# Editing a nanobody against a putative bacterial endonuclease domain

A tryptophan on a helix, lying close to a strand rich in valine, is the landmark of this site. It belongs to our target, a bacterial putative restriction endonuclease domain-containing protein, and the binder is a 119-residue nanobody. All structures and outcomes here are computed predictions, with nothing measured at the bench.

Target sequence: MGEGPGYWPAAPDLVVEVMSPSDRLTPVAKKVRDWLEAGTRIVIVVNSRRRNVTVHKPDEEPTIPTEEDTLDGGDVVPGWEMPVKNIFN

Starting nanobody: QVQLQESGGGLVQAGGSLRLSCAASGIAISISDMAWYRQTPGKQRERIAIIRSSGRIDYVDSVKGRFTISRDDAKNTMYLQMNSLIPEDTAVYYCNLVNSTPKRMLIFWGRGTQVTVSS

The predicted pose of the binder on its target:
Amino acid sequence: MGEGPGYWPAAPDLVVEVMSPSDRLTPVAKKVRDWLEAGTRIVIVVNSRRRNVTVHKPDEEPTIPTEEDTLDGGDVVPGWEMPVKNIFN
Amino acid sequence: QVQLQESGGGLVQAGGSLRLSCAASGIAISISDMAWYRQTPGKQRERIAIIRSSGRIDYVDSVKGRFTISRDDAKNTMYLQMNSLIPEDTAVYYCNLVNSTPKRMLIFWGRGTQVTVSS
């Protein structure tokens, strides 16, 4: 079995993590760091209990879009969009 | 670990055909949405075809009737049959996989395969 293009292991480019009602913020923060360190370029955390969404990117401060905003993949996942209000319906 | 491997690209004359393959490992494509994107220098990647886990297929207008997406679940491989190629189809073609569960969505890209259509 020779090596070929595309055999390199890769982290997902984008992850959406949905917190269960029992999840605590500290373990979720660790999951976010682990994804980003593995090479994931965008991590989106959905907190269904608090009805908020937090967007994490490497070396940037997290952002919190409002329910009127639409998430998009930007240059990371072009053409991917998700209206924030659709997450909670 | 999930891996996506594209193959089948190359140089072809206008009017010709190519078949691209995307072999997946580490995850079953039967439970995932799979898509082909393409990108030319200086432009954003464009999704041109998608086959959902349900089997539903959609194309952008520019490739409809010329390109056919399919999957072979036993081989865990998605295909793109590209017929009647034109120079405007010249691009890097990327395999995309989206796996969704109630707790997590994962999005993966392949490394891409070059298609060059000469006149």

Numbering runs sequentially along each chain, without an antibody scheme. At the start, the binder's CDR3 loop lies along the target's strand: K103, M105 and I107 hydrogen bond, backbone to backbone, with target V18, V16, L14 and D13. Between them, binder R104 and L106 touch that tryptophan, W35. Each step edits the best design so far, the incumbent, and is compared with it.

## M105F, L106I, I107V and F108Y

What happens when four neighbouring CDR3 residues trade one bulky or hydrophobic side chain for another? The design ranks worse, and the start remains the incumbent. The original residues cover the target's A11, P12, L14, V15 and V16, but the variant cannot be placed reliably. Shape may matter here as well as hydrophobicity.

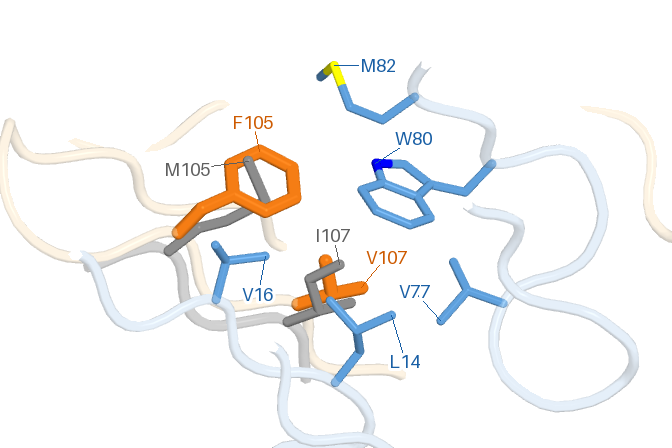
Binder I107V and M105F near target L14, V16 and W80, with old side chains gray, new ones orange and target residues blue. Each close-up shows one of several predicted models, with close polar atoms joined by dashes; a bond that most other predictions lack is treated as absent in the text.

## R104G, M105Q and L106N

How does this stretch fare with glycine and two amides? Predicted affinity decreases sharply, and the edits are dropped. Gone are the arginine that forms a salt bridge with target E17 and the hydrophobic side chains against target V15, V16 and W35. Their loss is a plausible cause, although no dependable pose emerges.

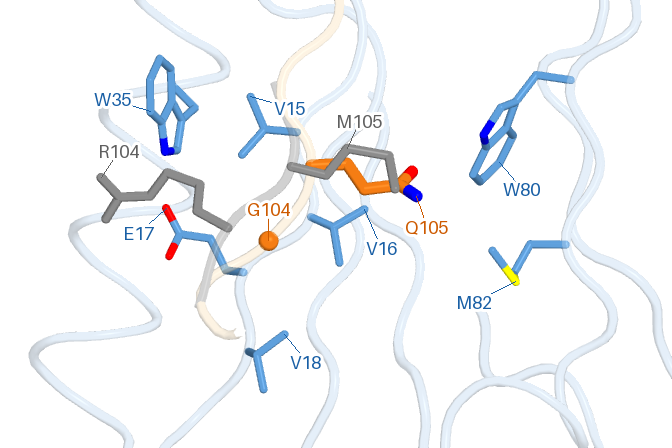
Binder M105Q and R104G near target V16, E17 and W35.

## R104K, M105V, L106F and F108Y

What if the charge stays while the shapes change? This variant ranks far worse, so the start stands. Lysine could in principle pair with target E17, while phenylalanine asks for more room than leucine beside target P12 and W35. With the binding mode uncertain, no single edit can be blamed.

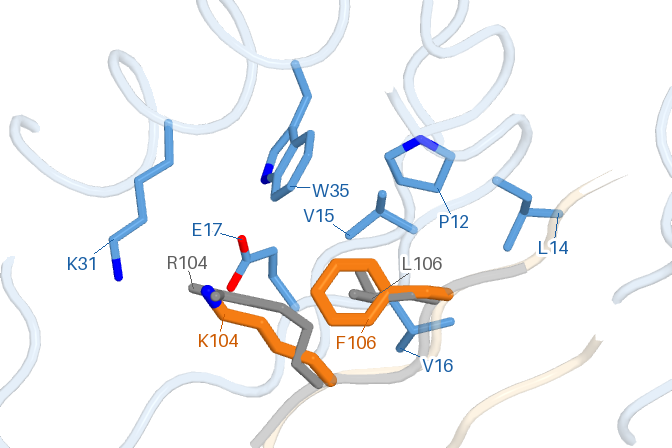
Binder L106F and R104K near target P12, E17 and W35.

## R104N, I107V and F108M

What comes of smaller side chains at these three positions? Predicted affinity decreases, and the incumbent holds. The edits remove the charge facing target E17, shorten the side chain against target L14, V77 and W80, and take the ring away from target A11 and P12. The prediction is too unsure to show what replaces those contacts.

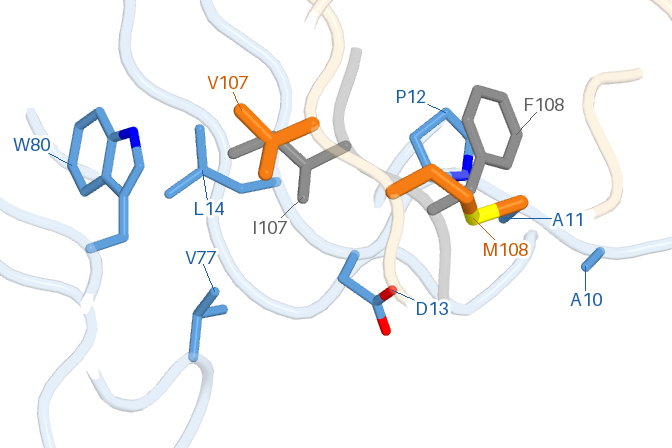
Binder I107V and F108M near target P12, L14 and V77.

## M105L and L106R

What does leucine at 105 do alongside arginine at 106? The pair ranks better and becomes the incumbent. L105 keeps the backbone bond to target V16 and also reaches target W80, while R106 retains target P12 but gives up V15 and W35. Binder R104 picks up target V15, and framework Q44 meets target P78. The added contacts may outweigh the losses.

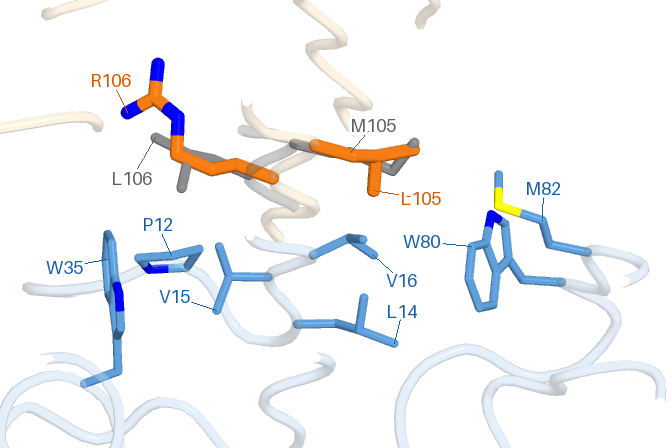
Binder M105L and L106R near target V16, W35 and W80.

## R104H, I107M and F108V

How do histidine, methionine and valine serve in CDR3? They rank far worse and are discarded. Mostly neutral histidine is unlikely to preserve the salt bridge to target E17, and valine offers target A11 and P12 less surface than a ring does. These are inferences, since the variant finds no clear placement.

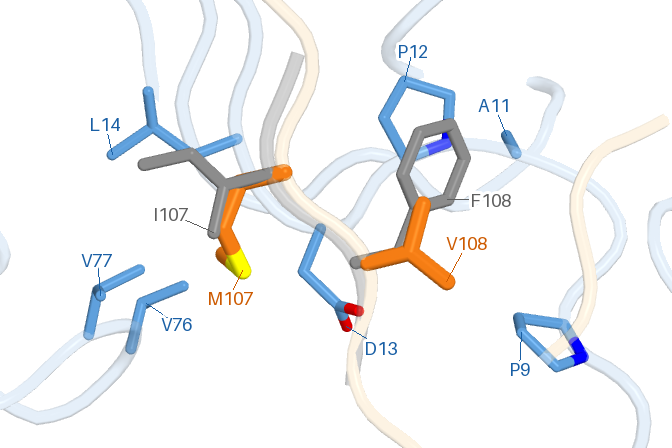
Binder I107M and F108V, laid onto the earlier pose, near target A11, P12 and L14.

## R106L and F108W

What if leucine returns to 106 and the ring at 108 grows? Predicted affinity decreases, leaving the incumbent in place. L106 recovers target V15 and W35, and W108 adds a hydrogen bond to the backbone of target A11. Binder Q44 loses target P78, and R104 shifts its contact from target V15 to E17. This exchange does not readily explain the decline.

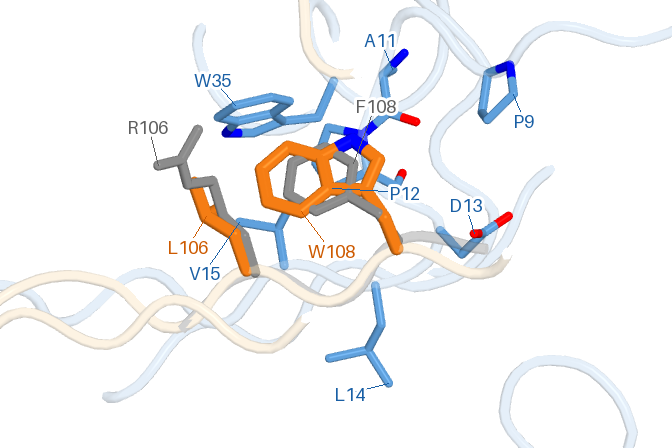
Binder F108W and R106L near target A11, P12 and W35.

## P102R and F108I

What follows from replacing a CDR3 proline and the ring at 108? The design ranks far worse and is set aside. P102 only grazes target V18, but its rigidity may shape the loop, and isoleucine lacks the flat face that F108 presents to target A11 and P12. No trustworthy structure separates these possibilities.

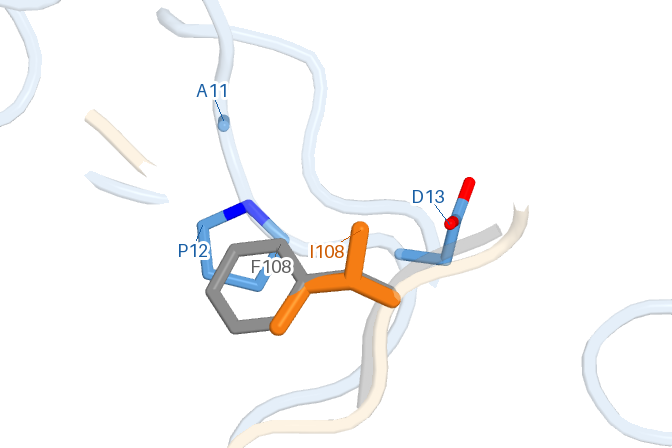
Binder F108I near target A11, P12 and D13.

## P102L, R104K, I107N and F108L

And with leucines at 102 and 108, lysine at 104 and asparagine at 107? Predicted affinity decreases steeply, so nothing carries forward. The proline and the ring go together, and a small amide replaces the isoleucine lying against target L14, V77 and W80. Any of these could contribute, and the new contacts remain unresolved.

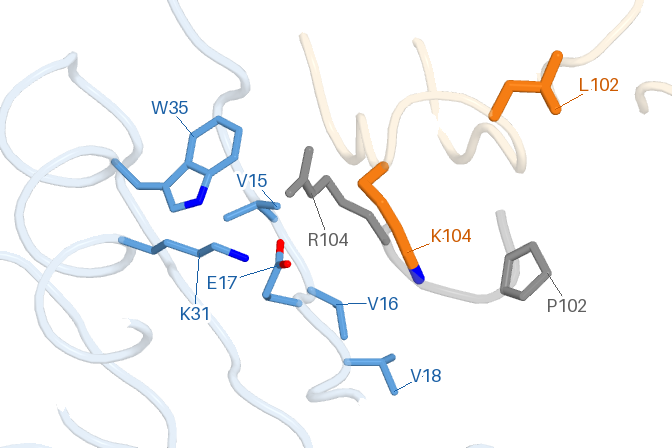
Binder R104K and P102L, laid onto the earlier pose, near target E17, V18 and K31.

## R104K, L105I, I107K and F108R

How does the target respond to a more positive CDR3? The variant ranks far worse, and the incumbent stays. Charges replace the side chains against target L14, W80 and P12, and burying charge on such nonpolar surfaces is usually costly. That reading is tentative, because the model cannot settle on a complex.

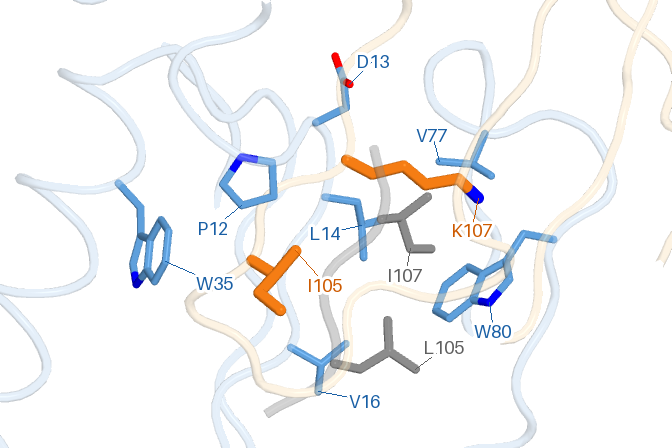
Binder I107K and L105I, laid onto the earlier pose, near target L14, V16 and W80.

## R52T, V98T, L105E and R106L

What do two threonines, a glutamate and a restored leucine bring? A large decrease in predicted affinity rules this set out. Positions 52 and 98 make no lasting target contact before or after. The pose shifts: E105 now touches target P12 and bonds to the backbone of L14 as well as V16, while L106 moves to target V16. The strand pairing seems to slip, though the responsible edit is unclear.

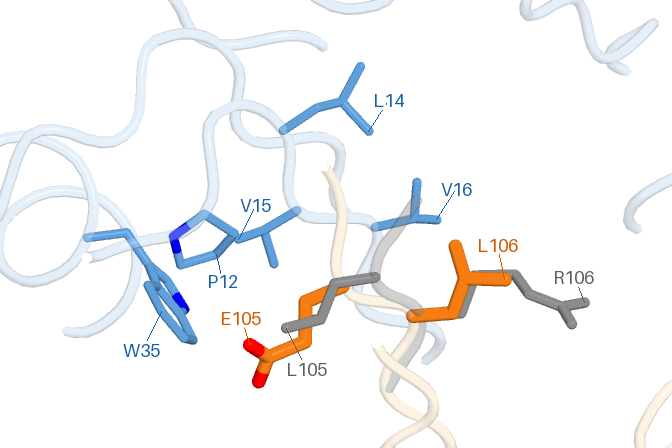
Binder L105E and R106L near target P12, L14 and V16, with the old binder laid onto the new pose.

## G26V, R104Q, R106L and F108W

What if a CDR1 valine and glutamine at 104 accompany L106 and W108? The design ranks better and takes over as incumbent. In a shifted pose, V26 reaches target P9, and binder I27, L106 and W108 gather around target W8. W108 also hydrogen bonds to the backbone of target A10. Q104 trades the salt bridge for hydrogen bonds to target E17 and the E3 backbone, and removes a positive charge near target K31.

Because R106L and F108W ranked worse by themselves, the gain depends on adding G26V, R104Q or both.

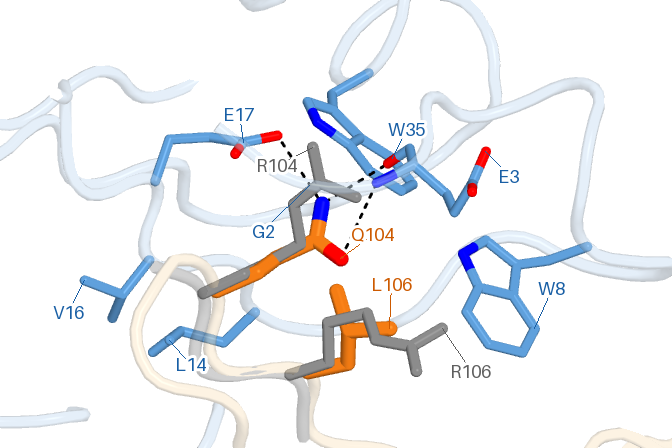
Binder R104Q and R106L near target E3, W8, E17 and W35.

## I27L and L106A

What happens with leucine at 27 and just a methyl group at 106? Predicted affinity is essentially unchanged, and the incumbent is kept. L27 still touches target W8, and A106 holds target W8 and P12 while losing V15 and W35. As with the earlier arginine, contact from 106 to W35 appears dispensable.

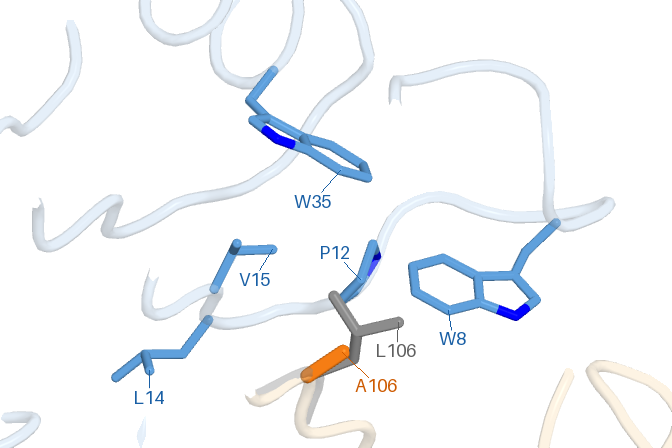
Binder L106A near target W8, P12 and W35.

## V26I and I27V

What if the two CDR1 residues swap places? The ranking stays about level, so the swap is not adopted. I26 only brushes target W8 and P9, whereas V26 rested against P9, and V27 maintains the contact with target W8. This patch seems tolerant of small changes in hydrophobic shape.

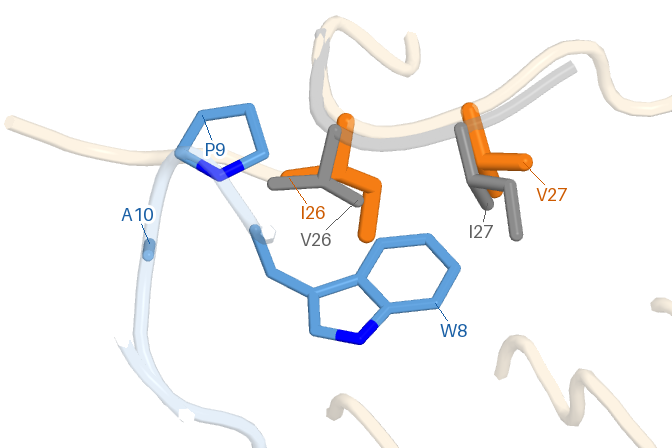
Binder V26I and I27V near target W8, P9 and A10.

## V26G and W108F

Where does restoring glycine and phenylalanine leave us? Predicted affinity decreases, and V26 and W108 stay. G26 loses target P9, and F108 loses target W8 and the bond to the A10 backbone. Binder I27 also leaves target W8, although K103 gains a salt bridge to target D23. The grip on the target's W8 loop probably matters, but the two edits are not separated.

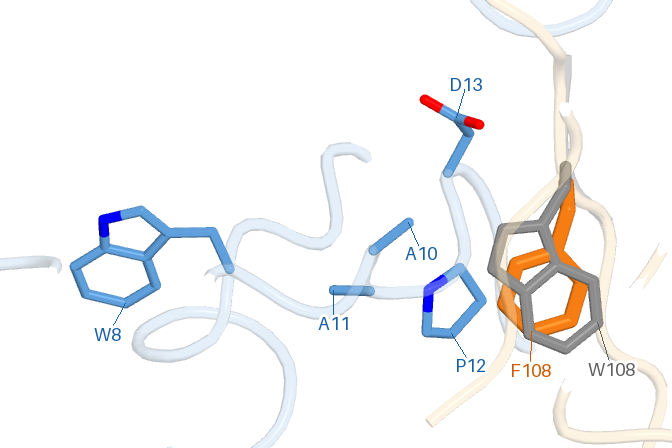
Binder W108F near target W8, A10 and P12.

## I31T, L105E and I107Y

How do threonine in CDR1 and glutamate and tyrosine in CDR3 perform? Predicted affinity increases, giving a new incumbent. Position 31 stays off the target. E105 and Y107 preserve the backbone pairing and the contacts with target V16 and L14, though position 107 loses target V77. Binder Q44 gains a hydrogen bond to target E81, and I27 reaches target P9.

Those gains elsewhere may explain the result. L105E also appeared in a far worse variant, so its effect cannot be judged apart from its companions.

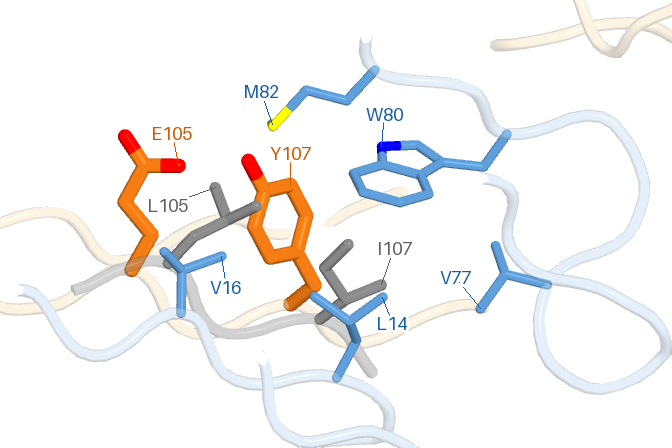
Binder I107Y and L105E near target L14, V16 and V77.

## A28T, E105L, Y107I and W108F

What if threonine enters at 28 while three CDR3 positions return to earlier residues? The variant ranks worse, and the incumbent holds. T28 makes no steady contact, L105 keeps target V16, and I107 regains target V77 and W80. However, F108 loses target W8 and the hydrogen bonds to the A10 and A11 backbone, while binder Q44 and I27 release target E81 and P9. Those losses plausibly outweigh the recovered hydrophobic contact.

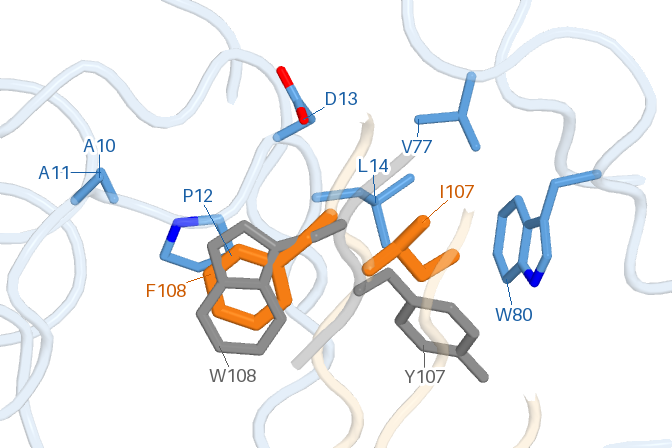
Binder Y107I and W108F near target A11, L14 and W80.

## The resulting design

The best design comes from the I31T, L105E and I107Y step. It ranks far better than the start, with a confidently predicted interface, and differs from it by G26V, I31T, R104Q, M105E, I107Y and F108W.

Final nanobody: QVQLQESGGGLVQAGGSLRLSCAASVIAISTSDMAWYRQTPGKQRERIAIIRSSGRIDYVDSVKGRFTISRDDAKNTMYLQMNSLIPEDTAVYYCNLVNSTPKQELYWWGRGTQVTVSS

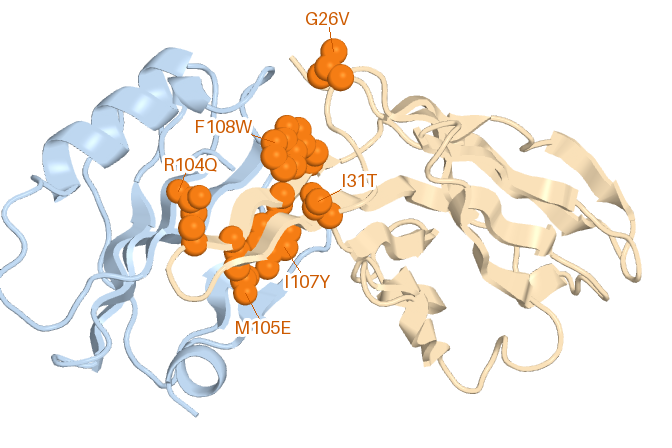
The final complex, with the target pale blue, the binder pale orange and side chains that differ from the start as orange spheres.

## What this target wants from a binder

The predictions favor a CDR3 whose backbone, at 103, 105, 107 and 109, pairs with the target's strand from D13 to V18. Position 105 accommodates a long side chain against target V16, whether methionine, leucine or glutamate, and 107 suits isoleucine or tyrosine against target L14. At 104, the best design uses neutral glutamine to bond with target E17 and E3. Position 106 is more forgiving, with leucine covering the most target residues.

They also favor enclosing the target's W8 to P12 loop, using tryptophan at 108 together with hydrophobic residues at 26 and 27. Framework Q44 and R45 add polar contacts to target E81, P78 and G79.

The changes to avoid are a nonaromatic residue at 108, loss of the proline at 102, and a small polar or positive side chain at 107. Every variant carrying one ranked worse, though always alongside other edits, so these cautions apply most firmly to the combinations tried.